Substitutions in a minibinder against a Rickettsia tetratricopeptide repeat protein

The target, a tetratricopeptide repeat family protein from Rickettsia, possibly a single domain of it: MNNEEKFAYAAYLGRIGWYYRTWSDPKKAIEYDTKAKQVFDEVKGYDSIKCNVVFGSAISNIQLGNLEEAEKNIQMMEDMFNQNLVDQTDIATIYYAKAKLFNI

The starting design, an 84-residue minibinder: MNDSIEYEGLKIDIKLLIKYLRKKNGDKEIPENAEEIADKLAKAILKYFEKAKTDEEAREKFEELVKGLEGDPKSLEKVLKKIE

Predicted starting complex, target first:
């Protein structure tokens, strides 16, 4: 697979994760997020999309009560921001995820 | 989310995946018109996604369509025949 094909596959998998999250099926959502993340490890660029997949995993882990894993996902999003891989439009998702974790 | 935006994003992803699968498996198993196939698959996936909240059979159909695009040519071929 070239970079565009890997991106398309990973983006597709991440999108399916969000569909399952909409159905309140966080276990299936994380399953697809994990597949997407594995492909994204080999993809250059598209960091805002990568960040969105990680954000979804944080939300679903919170729903499952997996708070340590949710915190790891939030830290990954923060690391991407601190490395200038994502911008201010993605900051809001970090703060939303932190607020959701705090209210558990 | 806006259904029009979701449809366009999903269609683009599927079109690229279909083009990749054609390159990998040759032309004989997967039809040439990736644009038309992506349009039909995206519409079918979103249709069953909307119904799946209250319809277990629709959820099964959704999952079948989705798995057909996970890079398995035989699974894609089955799905394409079903939506014709």
């Amino acid at each position: 697979m070239n970079n565009e094909e890997k991106f398309a596959y990973a983006a597709y998998l991440g999108r399916i994760g969000w569909y399952y999250r909409t159905w309140s099926d966080p276990k299936k959502a994380i399953e697809y997020d994990t597949k997407a993340k594995q492909v994204f490890d080999e993809v250059k660029g598209y960091d805002s999309i990568k960040c969105n997949v990680v954000f979804g995993s944080a939300i679903s882990n919170i729903q499952l009560g997996n708070l340590e894993e949710a915190e790891k996902n939030i830290q990954m999003m923060e690391d991407m921001f601190n490395q200038n891989l994502v911008d201010q439009t993605d900051i809001a998702t970090i703060y939303y995820a932190k607020a959701k974790l705090f209210n558990i | 989310m806006n259904d029009s935006i979701e449809y366009e994003g999903l269609k683009i992803d599927i079109k690229l995946l279909i083009k990749y699968l054609r390159k990998k498996n040759g032309d004989k198993e997967i039809p040439e018109n990736a644009e038309e196939i992506a349009d039909k698959l995206a519409k079918a996936i979103l249709k069953y996604f909307e119904k799946a909240k209250t319809d277990e059979e629709a959820r099964e159909k959704f999952e079948e369509l989705v798995k057909g695009l996970e890079g398995d040519p035989k699974s894609l071929e089955k799905v394409l025949k079903k939506i014709e």

The site is mostly helical and rich in aromatic side chains: the target's Tyr9, Tyr12, Tyr19, Tyr20, Trp23 and Tyr32, alongside Leu13 and Ile16. Charged target residues include Glu5, Arg15, Lys28 and Lys35. The binder's first helix runs along the stretch from Met1 to Tyr19, its second meets the area around Trp23, and its third reaches across Tyr20, Ile16 and Tyr32.

All structures and changes in binding described here are predicted by computation, not measured. Each trial modifies the best design so far, called the parent, and is compared with it.

1. According to the prediction, the D13E variant binds the target better than the parent. The binder's Asp13 forms a salt bridge with the target's Arg15. Glutamate, one methylene longer, keeps that bridge and also rests against the target's Ala11 and Tyr12, so the gain probably comes from added packing at no cost in charge pairing. D13E is carried forward.

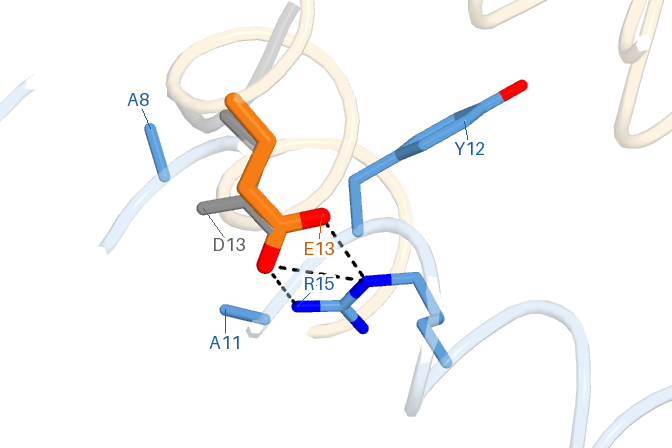
D13E beside the target's Ala11, Tyr12 and Arg15, with the old side chain in gray, the new one in orange and target residues in blue. These views use one predicted model apiece and draw its polar contacts as dashes; the description keeps to bonds found in a majority of the models.

2. Introduced into the parent, K23R tightens predicted binding. Lysine and arginine at this first-helix position both pair with the target's Glu5, so the contacts alone do not explain the gain. Arginine's guanidinium group may offer the carboxylate better hydrogen-bonding geometry. K23R is kept.

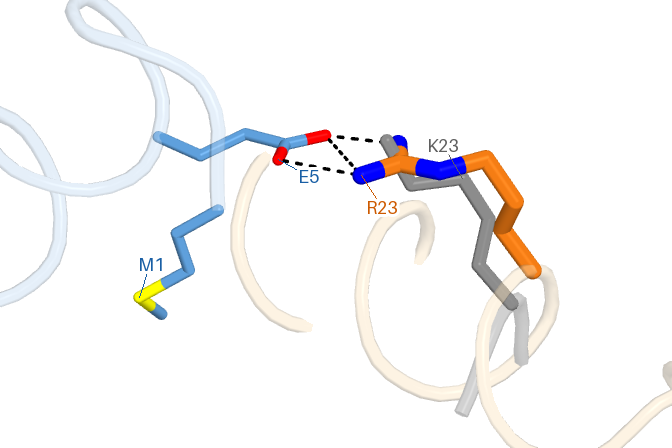
K23R with the target's Met1 and Glu5.

3. Following E63L, the modelled complex is far less stable. In the parent, Glu63 of the third helix lies against the target's Tyr20 and hydrogen-bonds to it. The variant cannot be placed reliably on the target, so its contacts are unknown. Leucine cannot make side-chain hydrogen bonds, which suggests that this spot needs a polar group. The parent stays.

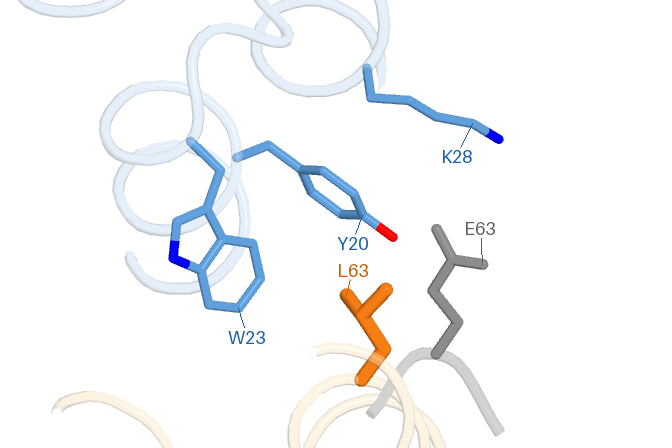
E63L with the target's Tyr20, Trp23 and Lys28.

4. The variant with A52G and E70M is predicted to bind far better than the parent. The binder's Glu70 has a hydrogen bond to the target's Tyr32 and a salt bridge to Lys35. Methionine gives up both but nestles among the target's Tyr9, Leu13, Tyr32 and Lys35, a plausible fit for a flexible, nonpolar chain. In the second helix, Gly52 only grazes the target's Trp23, where alanine was in closer contact. The binder's Glu63 also trades its hydrogen bond to the target's Tyr20 for a salt bridge to Lys28. Neither substitution can be credited alone, and both are carried forward.

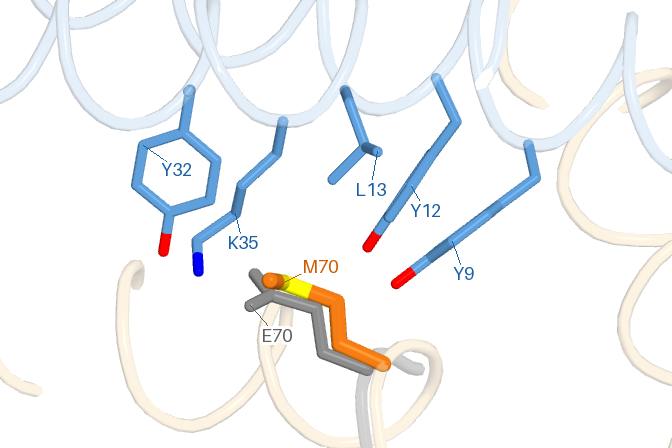
E70M among the target's Tyr9, Leu13, Tyr32 and Lys35.

5. Built into the parent, K67E greatly loosens predicted binding. The binder's Lys67 sits near the target's Lys28, so reversing its charge might seem helpful. Yet Glu67 does not pair with Lys28 and merely brushes the target's Tyr32, while the binder's Glu63 loses its bridge to Lys28. The substitution is dropped.

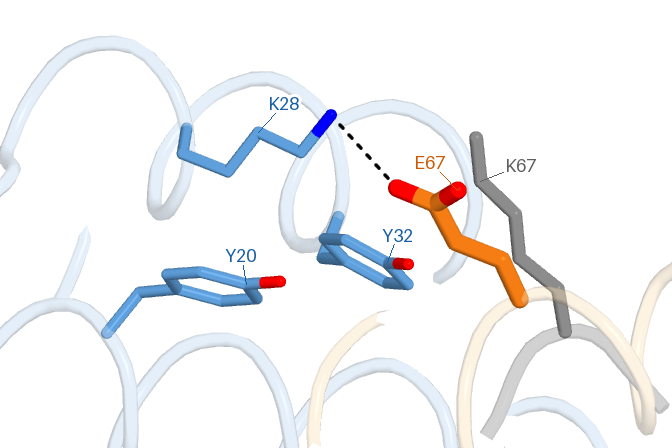
K67E with the target's Tyr20, Lys28 and Tyr32.

6. After K67G, the complex is computed to be much less stable. The like-charge pairing is again removed, and again the binder's Glu63 parts from the target's Lys28. The binder's Phe62 also leaves the target's Ile16. Glycine tends to weaken helices, but since glutamate fares poorly too, lysine itself may help hold this region in shape. Lys67 remains.

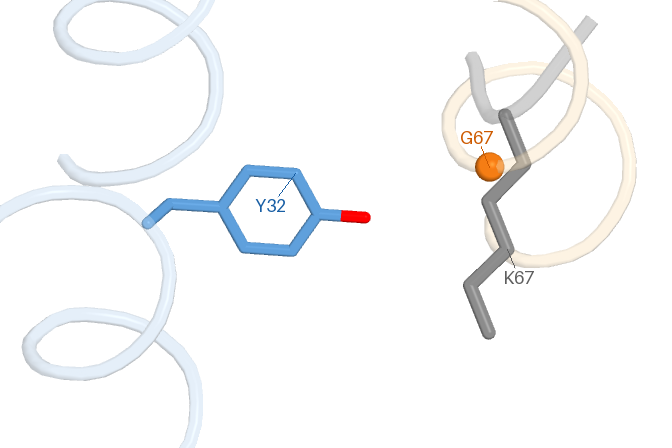
K67G with the target's Tyr32.

7. The R23A and M70F variant is expected to bind worse than the parent. Alanine cannot make the salt bridge to the target's Glu5 and finds no lasting partner. The binder's Phe70 adds the target's Tyr12 and Ile16 to its neighbours but loses Lys35. The missing bridge could outweigh the new packing, or the rigid ring could fit poorly; the trial cannot tell these apart. Neither is kept.

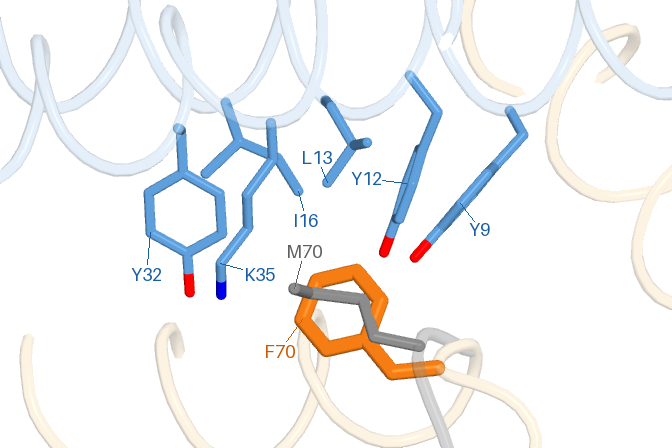
M70F among the target's Tyr9, Tyr12, Leu13, Ile16 and Tyr32.

8. Together, R23M and G52R sharply weaken predicted binding, and no trustworthy arrangement of the complex emerges. Methionine removes the charge that pairs with the target's Glu5, while arginine adds bulk beside the target's Trp23, where the binder has had only small residues. Either could be responsible. The parent is unchanged.

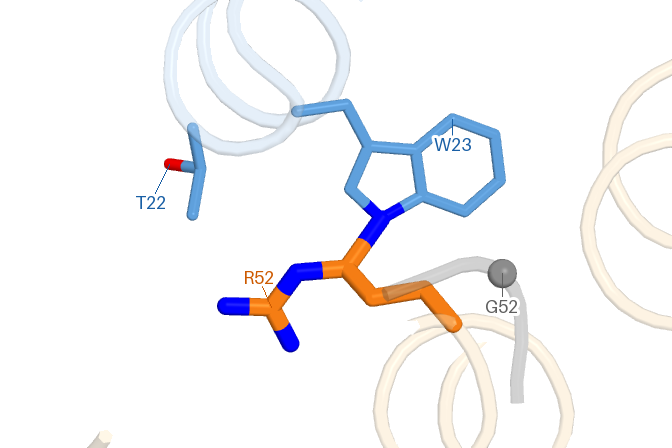
G52R with the target's Thr22 and Trp23.

9. Following V66I, the modelled complex is about equally stable. Like valine, the binder's Ile66 contacts the target's Ile16 and hydrogen-bonds through its backbone to Tyr12, so the extra carbon seems tolerated. The binder's Glu63 switches from the target's Lys28 back to Tyr20, which cautions against blaming that lost bridge alone for the results at position 67. Val66 stays.

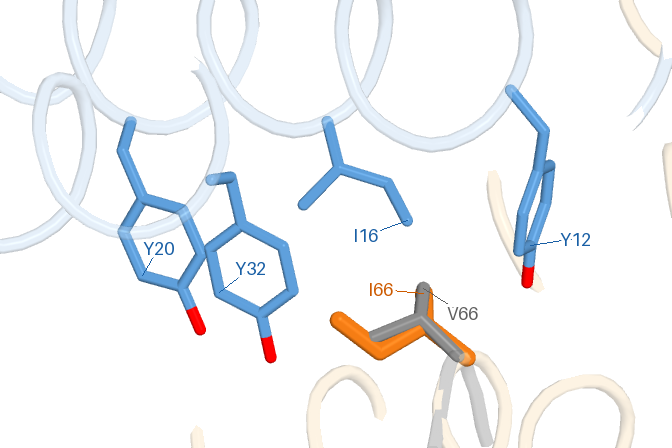
V66I with the target's Tyr12, Ile16, Tyr20 and Tyr32.

10. According to the prediction, the E6D and E13L variant binds worse than the parent. Both binder glutamates form salt bridges with the target's Arg15, and Glu6 also hydrogen-bonds to the target's Tyr19. The shorter Asp6 hardly reaches Arg15, while Leu13 offers only packing against the target's Ala8, Ala11 and Arg15. Leaving the arginine without either bridge is the likely cost. Both are discarded.

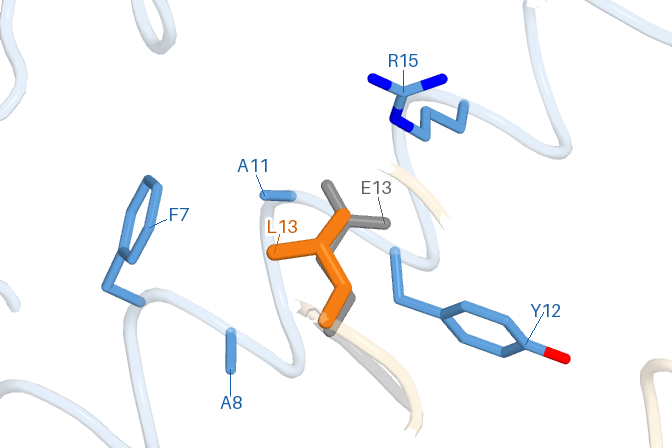
E13L with the target's Ala8, Ala11, Tyr12 and Arg15.

11. Introduced together, L17A and L69I tighten predicted binding. The binder's Leu17 touches the target's Tyr9 and Tyr12, whereas alanine keeps only Tyr9. Ile69 meets the target's Tyr12 as leucine did. Meanwhile the binder's Leu16 gains contact with the target's Glu5, and the binder's Tyr20 with Lys6 and Tyr9. A smaller residue at 17 may let the first helix settle more snugly, though this trial does not separate the substitutions. Both enter the parent.

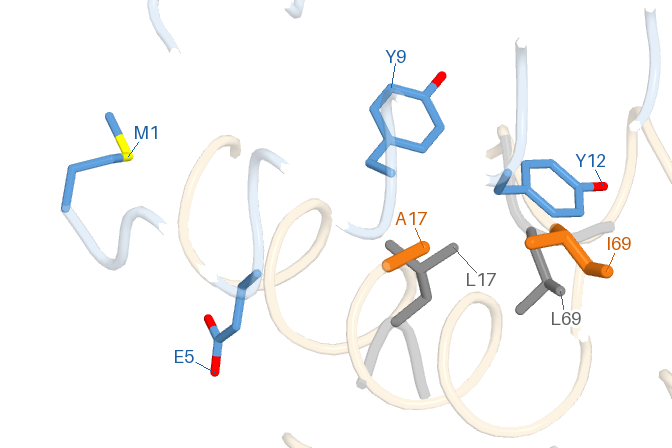
L17A and L69I with the target's Glu5, Tyr9 and Tyr12.

12. After L16M, predicted stability is about the same. The binder's Leu16 rests on the target's Glu5 and Ala8, and methionine extends this to Glu4. Either nonpolar chain appears adequate, and the added contact brings no clear benefit. Leu16 is retained.

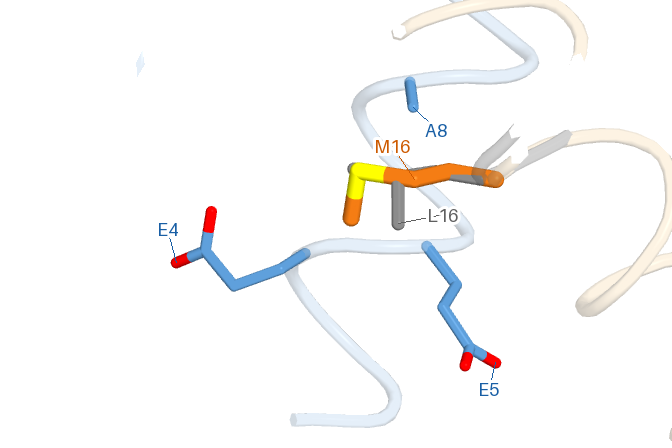
L16M with the target's Glu4, Glu5 and Ala8.

13. The F49L and K53L variant is predicted to bind much as the parent does. In the second helix, Leu49 keeps phenylalanine's contacts with the target's Tyr19 and Trp23, including the backbone hydrogen bond to Trp23, but loses Thr22. Leu53 sits against Trp23, which lysine only skimmed, and the binder's Ile45 and Leu46 pack against the target's Tyr19. Gains and losses may cancel. The parent stands.

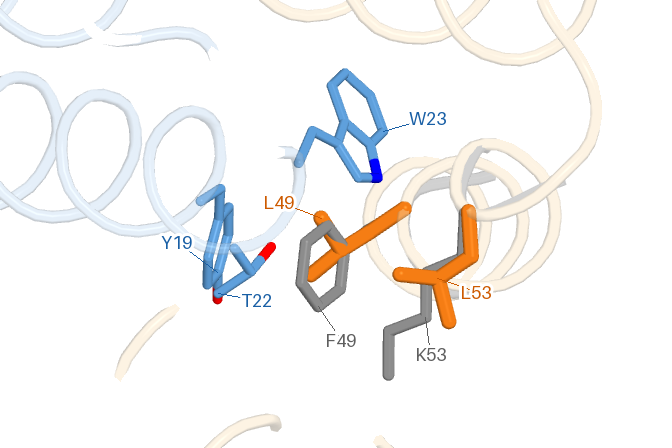
F49L and K53L with the target's Tyr19, Thr22 and Trp23.

14. Built into the parent, E13K and Y20E greatly loosen predicted binding, leaving no dependable model of the complex. In the parent's pose, the binder's Lys13 would face the like-charged Arg15 of the target. Its Glu20 would put an acid near the target's Glu5, replacing a ring that covers Met1, Glu5, Lys6 and Tyr9. Either change could be disruptive, and neither is kept.

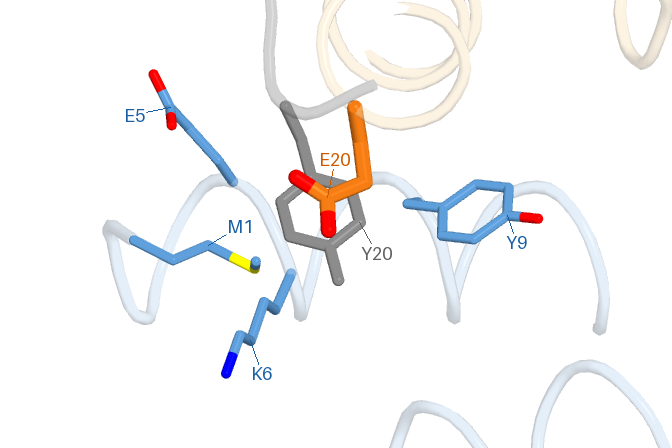
Y20E with the target's Met1, Glu5, Lys6 and Tyr9.

15. Following E6S and L46R, the modelled complex is less stable. The binder's Ser6 hydrogen-bonds to the target's Arg15, but lacks glutamate's salt bridge and its contacts with the target's Tyr19. Binder position 46 stays at the fringe of Tyr19 with either residue. The contacts point toward position 6, as in trial 10, although neither trial isolates it. The parent stays.

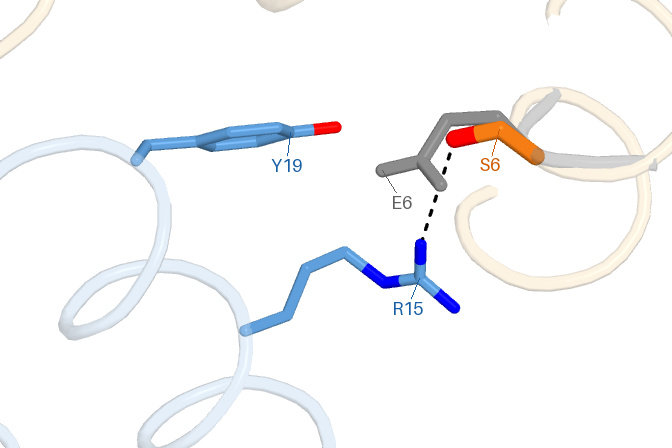
E6S with the target's Arg15 and Tyr19.

16. The E13L and K67E variant is expected to bind worse than the parent. The binder's Leu13 lies against the target's Ala8, Ala11 and Tyr12 but cannot form a salt bridge with Arg15. Glu67 now hydrogen-bonds to the target's Tyr32, yet the binder's Glu63 again loses the target's Lys28. The new contacts apparently do not repay what is lost, and both substitutions are dropped.

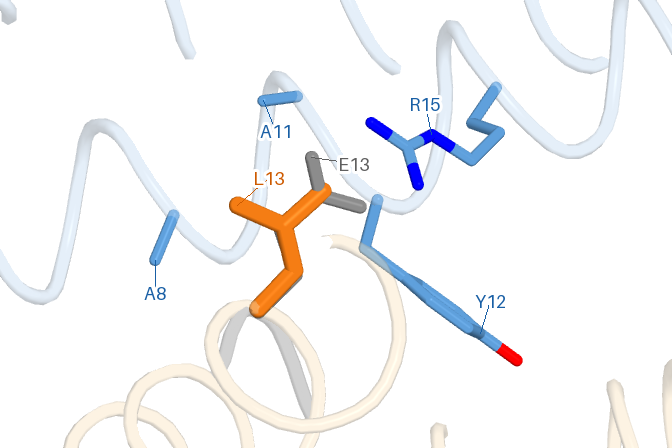
E13L with the target's Ala8, Ala11, Tyr12 and Arg15.

17. Introduced into the parent, A17L loosens predicted binding. Leucine regains the target's Tyr12, but the binder's Leu16 loses the target's Glu5, and the binder's Tyr20 loses Lys6 and Tyr9. Because Ile69 is still present, this reversal isolates position 17 and supports the inference that a small residue lets its neighbours pack better. Ala17 remains.

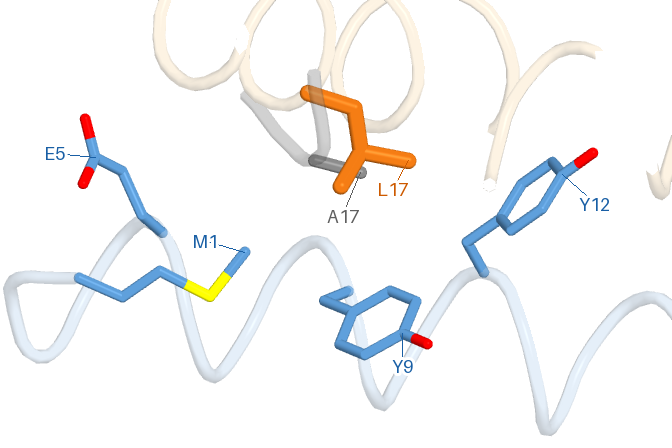
A17L with the target's Glu5, Tyr9 and Tyr12.

18. After I14Y and K19D, the complex is computed to be far less stable, and the binder's placement is uncertain. In the parent, Ile14 contacts the target's Tyr12, and Lys19 lies along the target's Glu5. A tyrosine might crowd the first spot, and an aspartate might repel the glutamate at the second. Neither is carried forward.

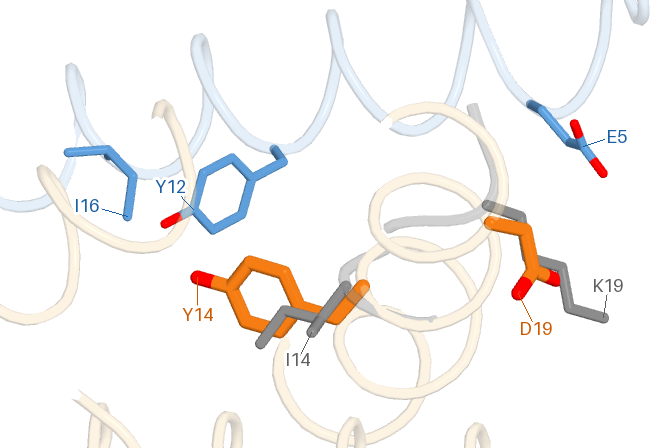
I14Y and K19D, laid onto the parent's pose, with the target's Glu5, Tyr12 and Ile16.

19. According to the prediction, the L21D variant binds far worse than the parent. The binder's Leu21 presses against the target's Tyr9, whereas aspartate scarcely meets it. A short, charged side chain probably suits this aromatic surface poorly, and may also disturb the binder's helix. Leu21 stays.

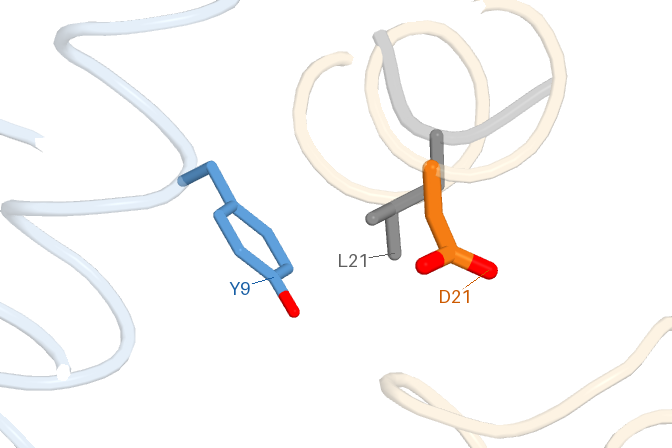
L21D with the target's Tyr9.

The best design overall comes from trial 11 and carries D13E, L17A, K23R, A52G, L69I and E70M. It is predicted to bind far better than the starting design, with a confidently modelled interface.

Its sequence: MNDSIEYEGLKIEIKLAIKYLRRKNGDKEIPENAEEIADKLAKAILKYFEKGKTDEEAREKFEELVKGIMGDPKSLEKVLKKIE

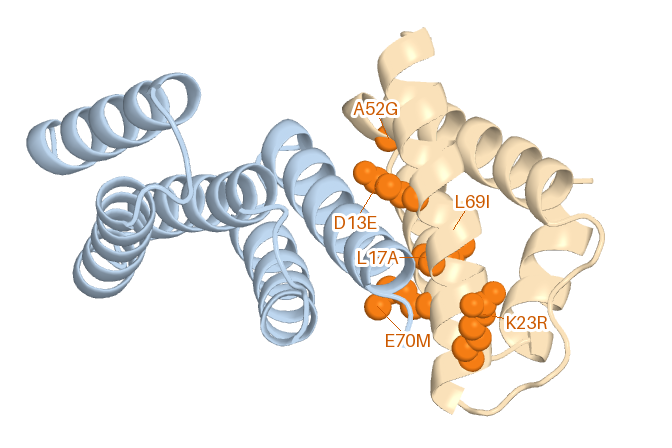
The final complex, with the target in pale blue, the binder in pale orange and side chains that differ from the start as orange spheres.

The predictions favor a binder that covers this target's aromatic surface with nonpolar side chains and meets its charges with opposite ones. On the first helix, they favor glutamates at 6 and 13 for the target's Arg15, and arginine at 23 for the target's Glu5. Around the target's Tyr9, they favor a small residue at 17, flanked by the binder's Tyr20 and Leu21.

On the other helices, the binder's Phe49 and Phe62 cover the target's Tyr19 and Trp23, Val66 meets Ile16, Ile69 meets Tyr12, and Met70 fills the space between Tyr9, Leu13 and Tyr32. A polar Glu63 is preferred near the target's Tyr20 and Lys28, as is Lys67 despite the neighbouring positive charge. Conservative nonpolar swaps at 16 and 66 are tolerated, as are leucines at 49 and 53 together.

The predictions disfavor leucine at 17 or 63, aspartate at 21, and glutamate or glycine at 67. With less certainty, since these were tested in pairs, they also disfavor removing the charged partners of the target's Arg15 and Glu5, placing like charges beside them, and adding bulk at binder positions 14 and 52.